Nanobody design against small myristoylated protein-1

The target is small myristoylated protein-1 from Trypanosoma: MGCGYSVYSEKDDVIFKHTKAPAPGIRKVVKMFKKENGLLFRLELQGGEWAFYNDTDEYEFHVRYVFNGDSDIDALDDATLSEMDDGTVVVELIVYPRETAMFVKGDITGAQGRVEAQPVSERYKREKIKRKVLAKGG

The starting nanobody, numbered sequentially along its chain: EVKLVESGGGLVQPGGSLRLSCAASGSRFVFILMGWYRQTPGKQRDLVADINLVGDTHYGDSVKGRFTISRDNTKNTVYLQMNSLKPEDTAVYYCYGSFDESNEYWGQGTQVTVSS

A model of the two together, with the target as the first chain:
């Protein structure tokens, strides 16, 4: 039975280890680590948005992009936007395990991105377990 | 500053074993990919083995089944267990690590010599 699953890039095999579809309306998927599936993916969505999908269980990814001052972009949801004195725009986001997090929307030109990985904290793990328990008990 | 420090190289007889270690310092982030390349004089560096953040591994054809790569992300350290060593394994072994394709770091290399 067909569903609105996204189109892969012809040059890259994209395999999501923990989901068949990390978001609806995906037009393009970019592996943030070119040789690696199952880590971090950038998603270009039908609404002109970028999002990131974290396909790991234990790592958060710290995403930082620098955009030209010519770019006309808005940060989405939990992403934070800072405008530098020279007009360049920096957008940052932490993407938690198994999460698709919205990033930016707009005219995206001249972007340079950096991604770093860090294990999630023990506090984060405990808070996630507590949220699961409360949701079941509620 | 990010640094990679190798240890464990040396002289060993054919059929012997060595264990290489490479510890990274200077960053609170873990490498997405860590691994080992080796080089003999006059040749390009060849992949020996690498291992990504979640434990997926790749091995060069000539070492598959004899070498085992592992990593300890809490110490930001990668290990290479080399068994059934042959004279053709003689080379300088380089540790490497990357946060992404634009941020690769290399160790200074450690000599492994397999000789009877």
């Amino acid at each position: 039975m067909g569903c609105g699953y996204s189109v892969y890039s012809e040059k890259d095999d994209v395999i999501f280890k923990h989901t068949k579809a990390p978001a609806p309306g995906i037009r393009k998927v970019v592996k943030m680590f070119k040789k690696e599936n199952g880590l971090l993916f950038r998603l270009e969505l039908q609404g002109g948005e970028w999002a990131f999908y974290n396909d790991t269980d234990e790592y958060e990814f710290h995403v930082r992009y620098v955009f030209n001052g010519d770019s006309d972009i808005d940060a989405l949801d939990d992403a934070t936007l800072s405008e530098m004195d020279d007009g360049t725009v920096v957008v940052e986001l932490i993407v938690y395990p198994r999460e698709t997090a919205m990033f930016v929307k707009g005219d995206i030109t001249g972007a340079q991105g950096r991604v770093e990985a860090q294990p999630v904290s023990e506090r984060y793990k405990r808070e996630k377990i507590k949220r699961k328990v409360l949701a079941k008990g509620g | 500053e990010v640094k990679l420090v190798e240890s464990g190289g040396g002289l060993v007889q054919p059929g012997g074993s060595l264990r290489l270690s490479c510890a990274a310092s200077g960053s609170r982030f873990v490498f997405i990919l860590m691994g080992w390349y080796r080089q003999t004089p006059g040749k390009q560096r060849d992949l020996v083995a690498d291992i990504n953040l979640v434990g997926d591994t790749h091995y060069g054809d000539s070492v598959k089944g004899r070498f085992t790569i592992s990593r300890d992300n809490t110490k930001n350290t990668v290990y290479l267990q080399m068994n059934s060593l042959k004279p053709e394994d003689t080379a300088v072994y380089y540790c490497y690590g990357s946060f992404d394709e634009s941020n690769e770091y290399w160790g200074q290399g450690t000599q492994v010599t397999v000789s009877s």

All structures, and all gains or losses in binding, are computed rather than measured.

Round 1. What is the expected binding outcome of Phe29Leu/Ile32Thr/Leu53Phe in the binder? Result: Probably diminished binding. Originally, Phe29 in CDR1 rests against target His62, Glu116 and Gln118, Ile32 meets target Phe33, and Leu53 in CDR2 lies against target Tyr59 and Phe61. Reshaping three hydrophobic contacts may spoil the fit, but the variant cannot be placed reliably.

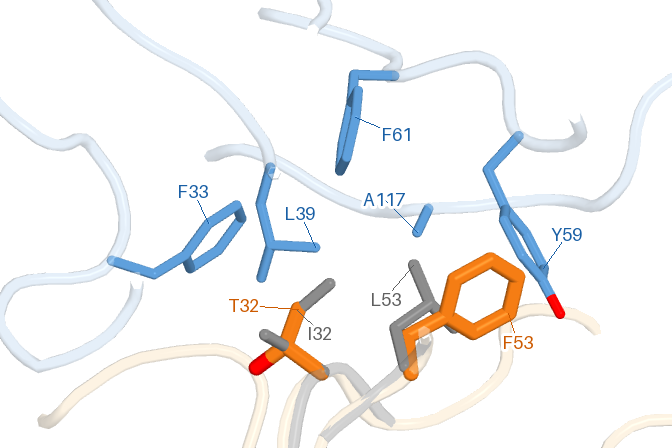
Leu53Phe/Ile32Thr overlaid on the earlier pose near target Phe33, Tyr59 and Phe61, with old side chains gray, new ones orange and target residues blue. In every panel, a dashed line is a polar contact in that particular model; some don't hold up in repeat predictions, and the text doesn't count them.

Round 2. Is Phe29Tyr/Asn52Trp/Leu53Met predicted to strengthen or weaken binding? Result: Predicted to weaken it. Asn52 in CDR2 hydrogen-bonds to target Glu36, and a bulky tryptophan may not preserve that bond. The new contacts are uncertain, and the other replacements could equally be responsible.

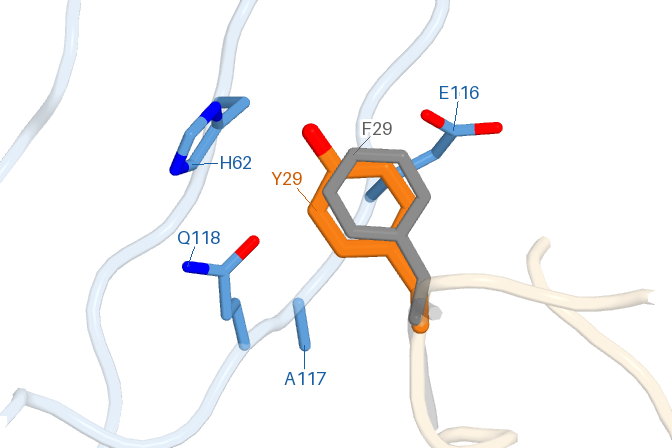
Phe29Tyr overlaid on the earlier pose beside target His62, Glu116 and Gln118.

Round 3. Would the binder bind better or worse after Leu33Phe/Leu53Met/Asp100Tyr? Result: Worse, by prediction. Binder Leu33 only grazes target Glu36, while Asp100 in CDR3 leans on target Phe33. Two added rings might crowd this area, and flexible methionine may fit less snugly than Leu53, though no dependable structure shows this.

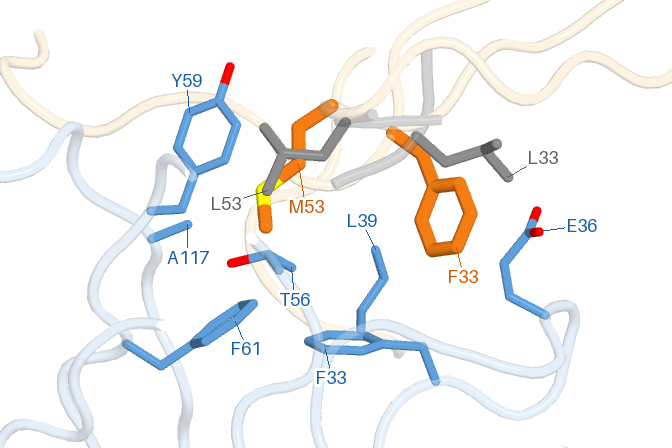
Leu53Met/Leu33Phe with target Phe33, Glu36, Tyr59 and Phe61.

Round 4. How does Leu33Ile/Glu101Arg/Asn103Ser alter the interaction? Result: The predicted interaction is diminished. In CDR3, Glu101 lies against target Lys34 and Asn103 brushes target Arg114. The variant's placement is unclear, but putting a positive arginine beside that lysine is a plausible cost.

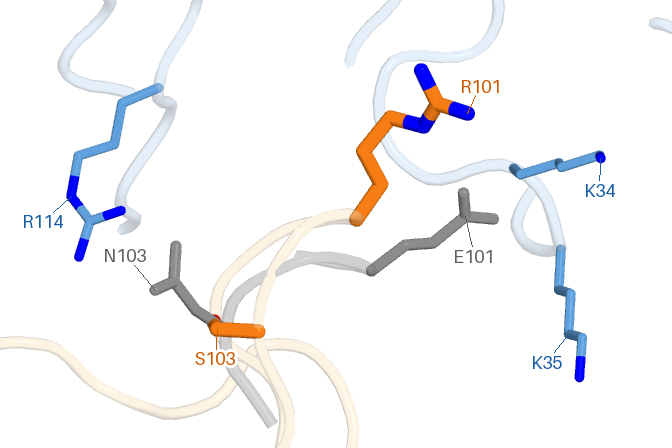
Glu101Arg/Asn103Ser overlaid on the earlier pose near target Lys34, Lys35 and Arg114.

Round 5. Is this binder improved by Val30Ile/Ile32Val? Result: It appears so; predicted binding improves, making this the best design so far. In CDR1, Ile30 keeps valine's backbone hydrogen bond with target Ala117 and its contact with Pro119, and the longer side chain also reaches target Tyr59. The smaller Val32 still meets target Phe33. Elsewhere, binder Asp100 gains a hydrogen bond to the target's Val115 backbone, although binder Asp56 approaches the like-charged target Glu36. Together the replacements may seat the loop better.

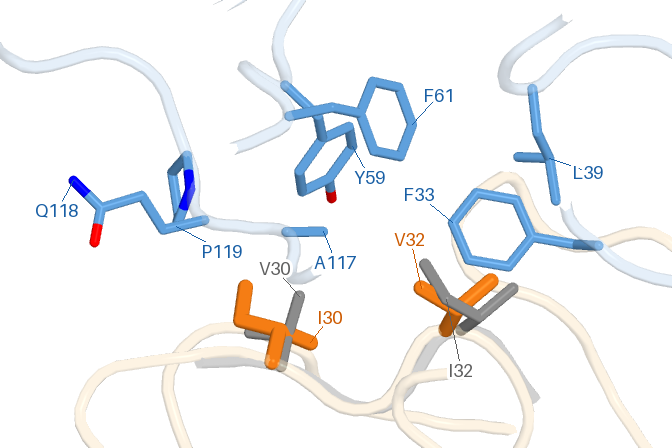
Val30Ile/Ile32Val with target Phe33, Tyr59, Ala117 and Pro119.

Round 6. What happens to binding if Phe29Asp/Asn52Leu/Leu53Asp is introduced? Result: Predicted binding decreases sharply, with no trustworthy arrangement of the complex. Charged aspartates replace two hydrophobic contact residues, one beside the acidic target Glu116. Leucine's side chain also cannot reproduce the hydrogen bond from Asn52 to target Glu36. Any of these could contribute.

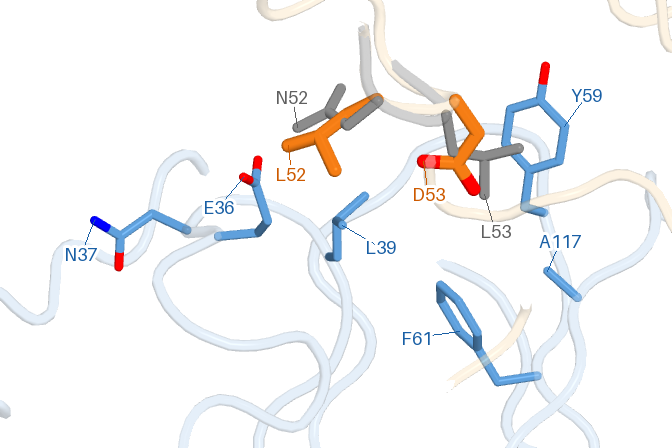
Leu53Asp/Asn52Leu overlaid on the earlier pose near target Glu36, Tyr59 and Phe61.

Round 7. What is the expected binding outcome of Asn52Tyr/Phe99Leu? Result: Probably greatly diminished binding. The pair removes the asparagine bonded to target Glu36 and the CDR3 ring resting on target Glu116. The variant has no reliable pose, so its contacts cannot explain the loss.

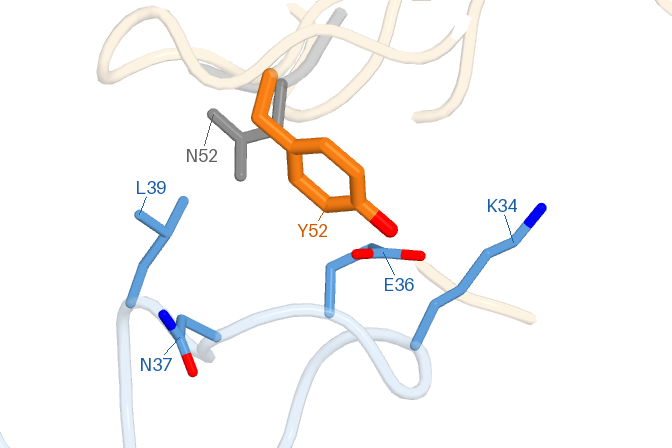
Asn52Tyr with target Lys34, Glu36, Asn37 and Leu39.

Round 8. Is Asn52Tyr/Val54Leu/Phe99Leu predicted to strengthen or weaken binding? Result: Predicted to strengthen it, and all three replacements carry forward. Tyr52 trades asparagine's hydrogen bond for packing against target Lys35 and Glu36, while Leu99 still meets target Glu116. Where Val54 touches target Leu39 and Thr56, Leu54 touches target Glu36, Leu39 and Tyr59. The backbone of binder residues 53 to 56 now hydrogen-bonds to Glu36, apparently outweighing losses that include the salt bridge from binder Asp56 to target Lys17. Only Val54Leu separates this variant from round 7, so it makes the difference in this combination, perhaps by settling CDR2 around Glu36.

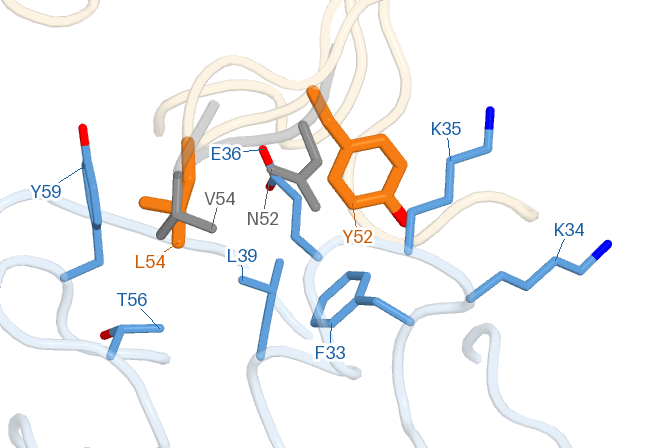
Val54Leu/Asn52Tyr with target Lys35, Glu36, Leu39 and Tyr59.

Round 9. Would the binder bind better or worse after Arg28Lys/Asp50Ile/Ser102Arg? Result: Far worse, by prediction. Beforehand, Arg28 and Asp50 only skim target Gln118 and Lys35, respectively, and Ser102 has no steady partner. These slight contacts do not explain so large a loss, and the new ones are uncertain.

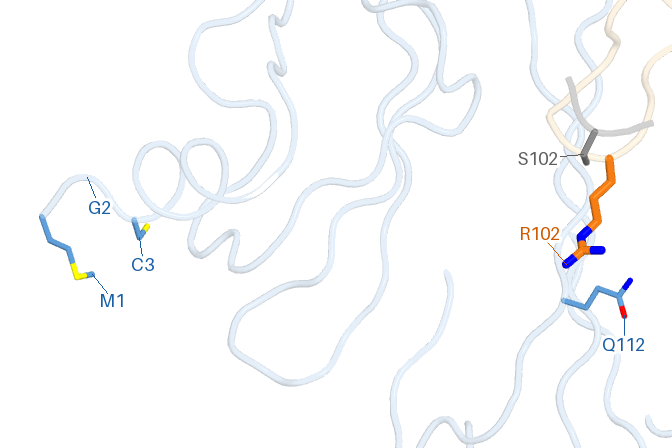
Ser102Arg with target Met1, Gly2, Cys3 and Gln112.

Round 10. How does Asp56Ser/Asp100Asn/Glu101Asp alter the interaction? Result: The predicted interaction is enhanced, and this becomes the best design so far. Ser56 removes a negative charge beside target Glu36 and adds a hydrogen bond to it. Asn100 and Asp101 keep the hydrogen bonds to the backbones of target Val115 and Lys34, respectively, though both lose contact with target Phe33. Relief of repulsion is a likely reason for the gain, but no variant isolates it.

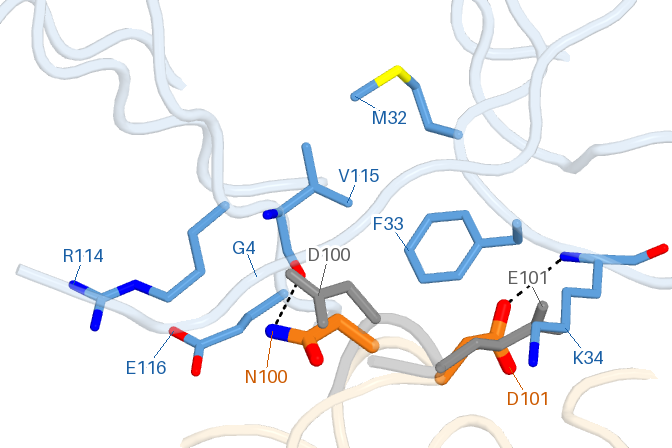
Asp100Asn/Glu101Asp with target Phe33, Lys34 and Val115.

Round 11. Is this binder improved by Arg28Thr/Leu33Asp/Ser102Asp? Result: It appears not; predicted binding stays about the same, and the replacements are not kept. Thr28 makes a backbone hydrogen bond to target Gln118, which arginine only brushes. Asp102 loses serine's contact with target Gly4 and its hydrogen bond to the Tyr5 backbone, so gain and loss may cancel. Binder position 33 has no steady contact either way.

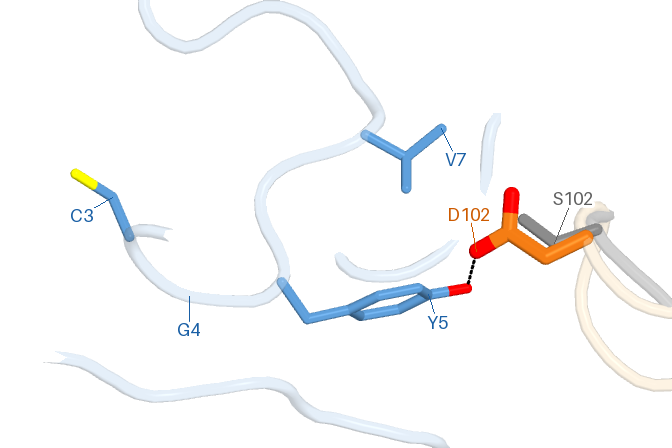
Ser102Asp with target Cys3, Gly4, Tyr5 and Val7.

Round 12. What happens to binding if Arg28Thr/His58Lys is introduced? Result: Predicted binding decreases. This time Thr28 merely grazes target Gln118, and binder position 58 has no lasting contact before or after. Binder Phe29 gains contact with Gln118, but Leu53 loses its backbone hydrogen bond to target Glu36, suggesting an indirect disturbance of CDR2.

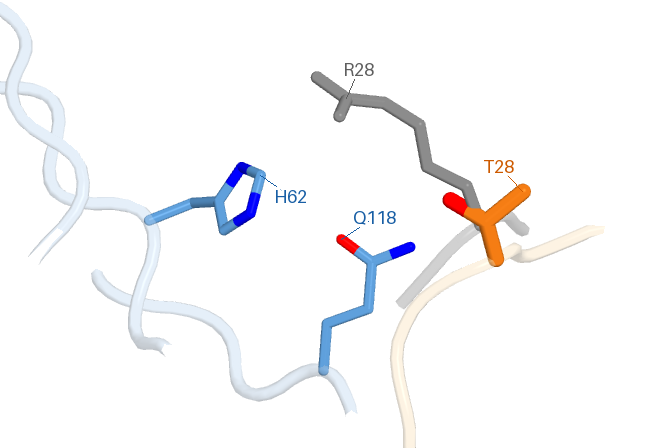
Arg28Thr with target His62 and Gln118.

Round 13. What is the expected binding outcome of Asp50Asn/Leu53Pro/Leu99Val? Result: Probably greatly diminished binding, with no convincing placement on the target. In the best design so far, Asp50 forms a salt bridge with target Lys35, which neutral asparagine cannot keep. Leu53 rests on target Leu39 and Tyr59 and bonds to Glu36 through its backbone; proline lacks the amide hydrogen for that bond and may distort the loop. Leu99 has only faint contacts to lose.

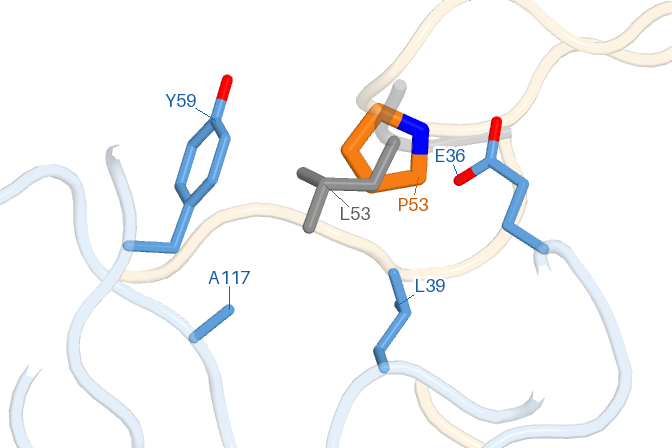
Leu53Pro overlaid on the earlier pose near target Glu36, Leu39 and Tyr59.

Round 14. Is Ile30Val/Asp50Asn predicted to strengthen or weaken binding? Result: Predicted to weaken it greatly. Val30 retains the contacts with target Tyr59 and Ala117, but Asn50 loses the salt bridge to target Lys35. The binder shifts: CDR1 gains contacts, while Tyr52 leaves target Lys35 and Leu39 and Leu53 loses its bond to target Glu36. The salt bridge may anchor CDR2, although the shorter residue at position 30 could share the blame.

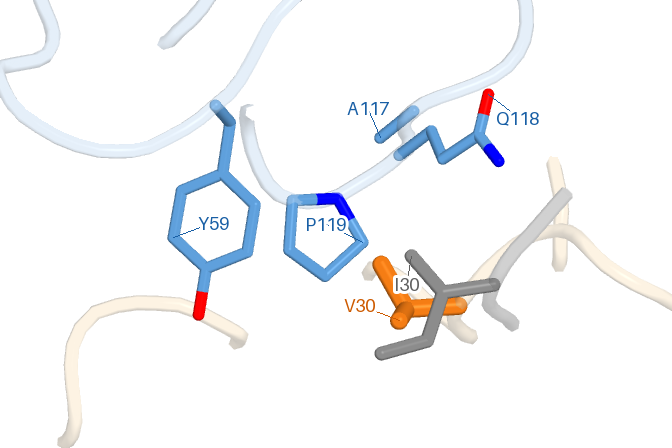
Ile30Val with target Tyr59, Ala117, Gln118 and Pro119.

Round 15. Would the binder bind better or worse after Tyr52Pro/Leu99Tyr/Ser102Lys? Result: Far worse, by prediction. Tyr52 lies against target Phe33, Lys35, Glu36 and Leu39 and hydrogen-bonds to the Lys34 backbone, a reach proline cannot match. Larger residues at binder positions 99 and 102 may also disturb CDR3, but the variant's contacts remain unresolved.

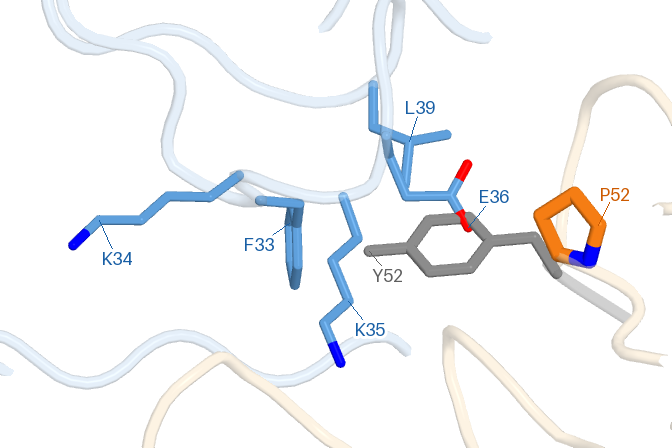
Tyr52Pro with target Phe33, Lys34, Lys35, Glu36 and Leu39.

The best design overall comes from round 10 and combines Val30Ile/Ile32Val/Asn52Tyr/Val54Leu/Asp56Ser/Phe99Leu/Asp100Asn/Glu101Asp. It is predicted to bind far better than the start, with moderate confidence in its modelled interface.

Its sequence is: EVKLVESGGGLVQPGGSLRLSCAASGSRFIFVLMGWYRQTPGKQRDLVADIYLLGSTHYGDSVKGRFTISRDNTKNTVYLQMNSLKPEDTAVYYCYGSLNDSNEYWGQGTQVTVSS

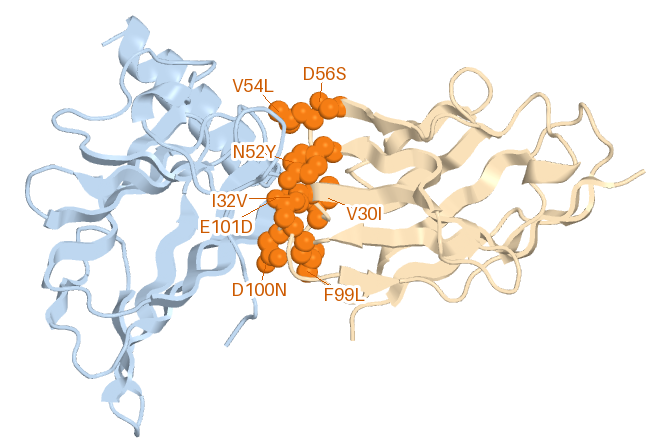
The whole final complex, with the target pale blue, the binder pale orange and side chains that differ from the start as orange spheres.

Against this target, the predictions favor a CDR2 whose backbone at positions 53 to 56 hydrogen-bonds to target Glu36, with a small, neutral polar residue at 56. Leucines at 53 and 54 cover target Leu39 and Tyr59, and an acidic residue at 50 pairs with target Lys35. Tyrosine at 52 packs broadly, but appears in an improved design only alongside Leu54.

In CDR1 they favor hydrophobic side chains: Phe29 against target His62 and Glu116, Ile30 at target Tyr59 and Ala117, and Val32 on target Phe33. Polar CDR3 residues Asn100, Asp101 and Ser102 bond to the target's backbone, and framework Asn73 bonds to target Tyr59.

The predictions argue against removing the charge at binder position 50, proline at 52 or 53, aspartate at 29, 53 or 56, and positive residues at 101 or 102. Every round combines replacements, so these preferences are inferred from combinations rather than established one residue at a time.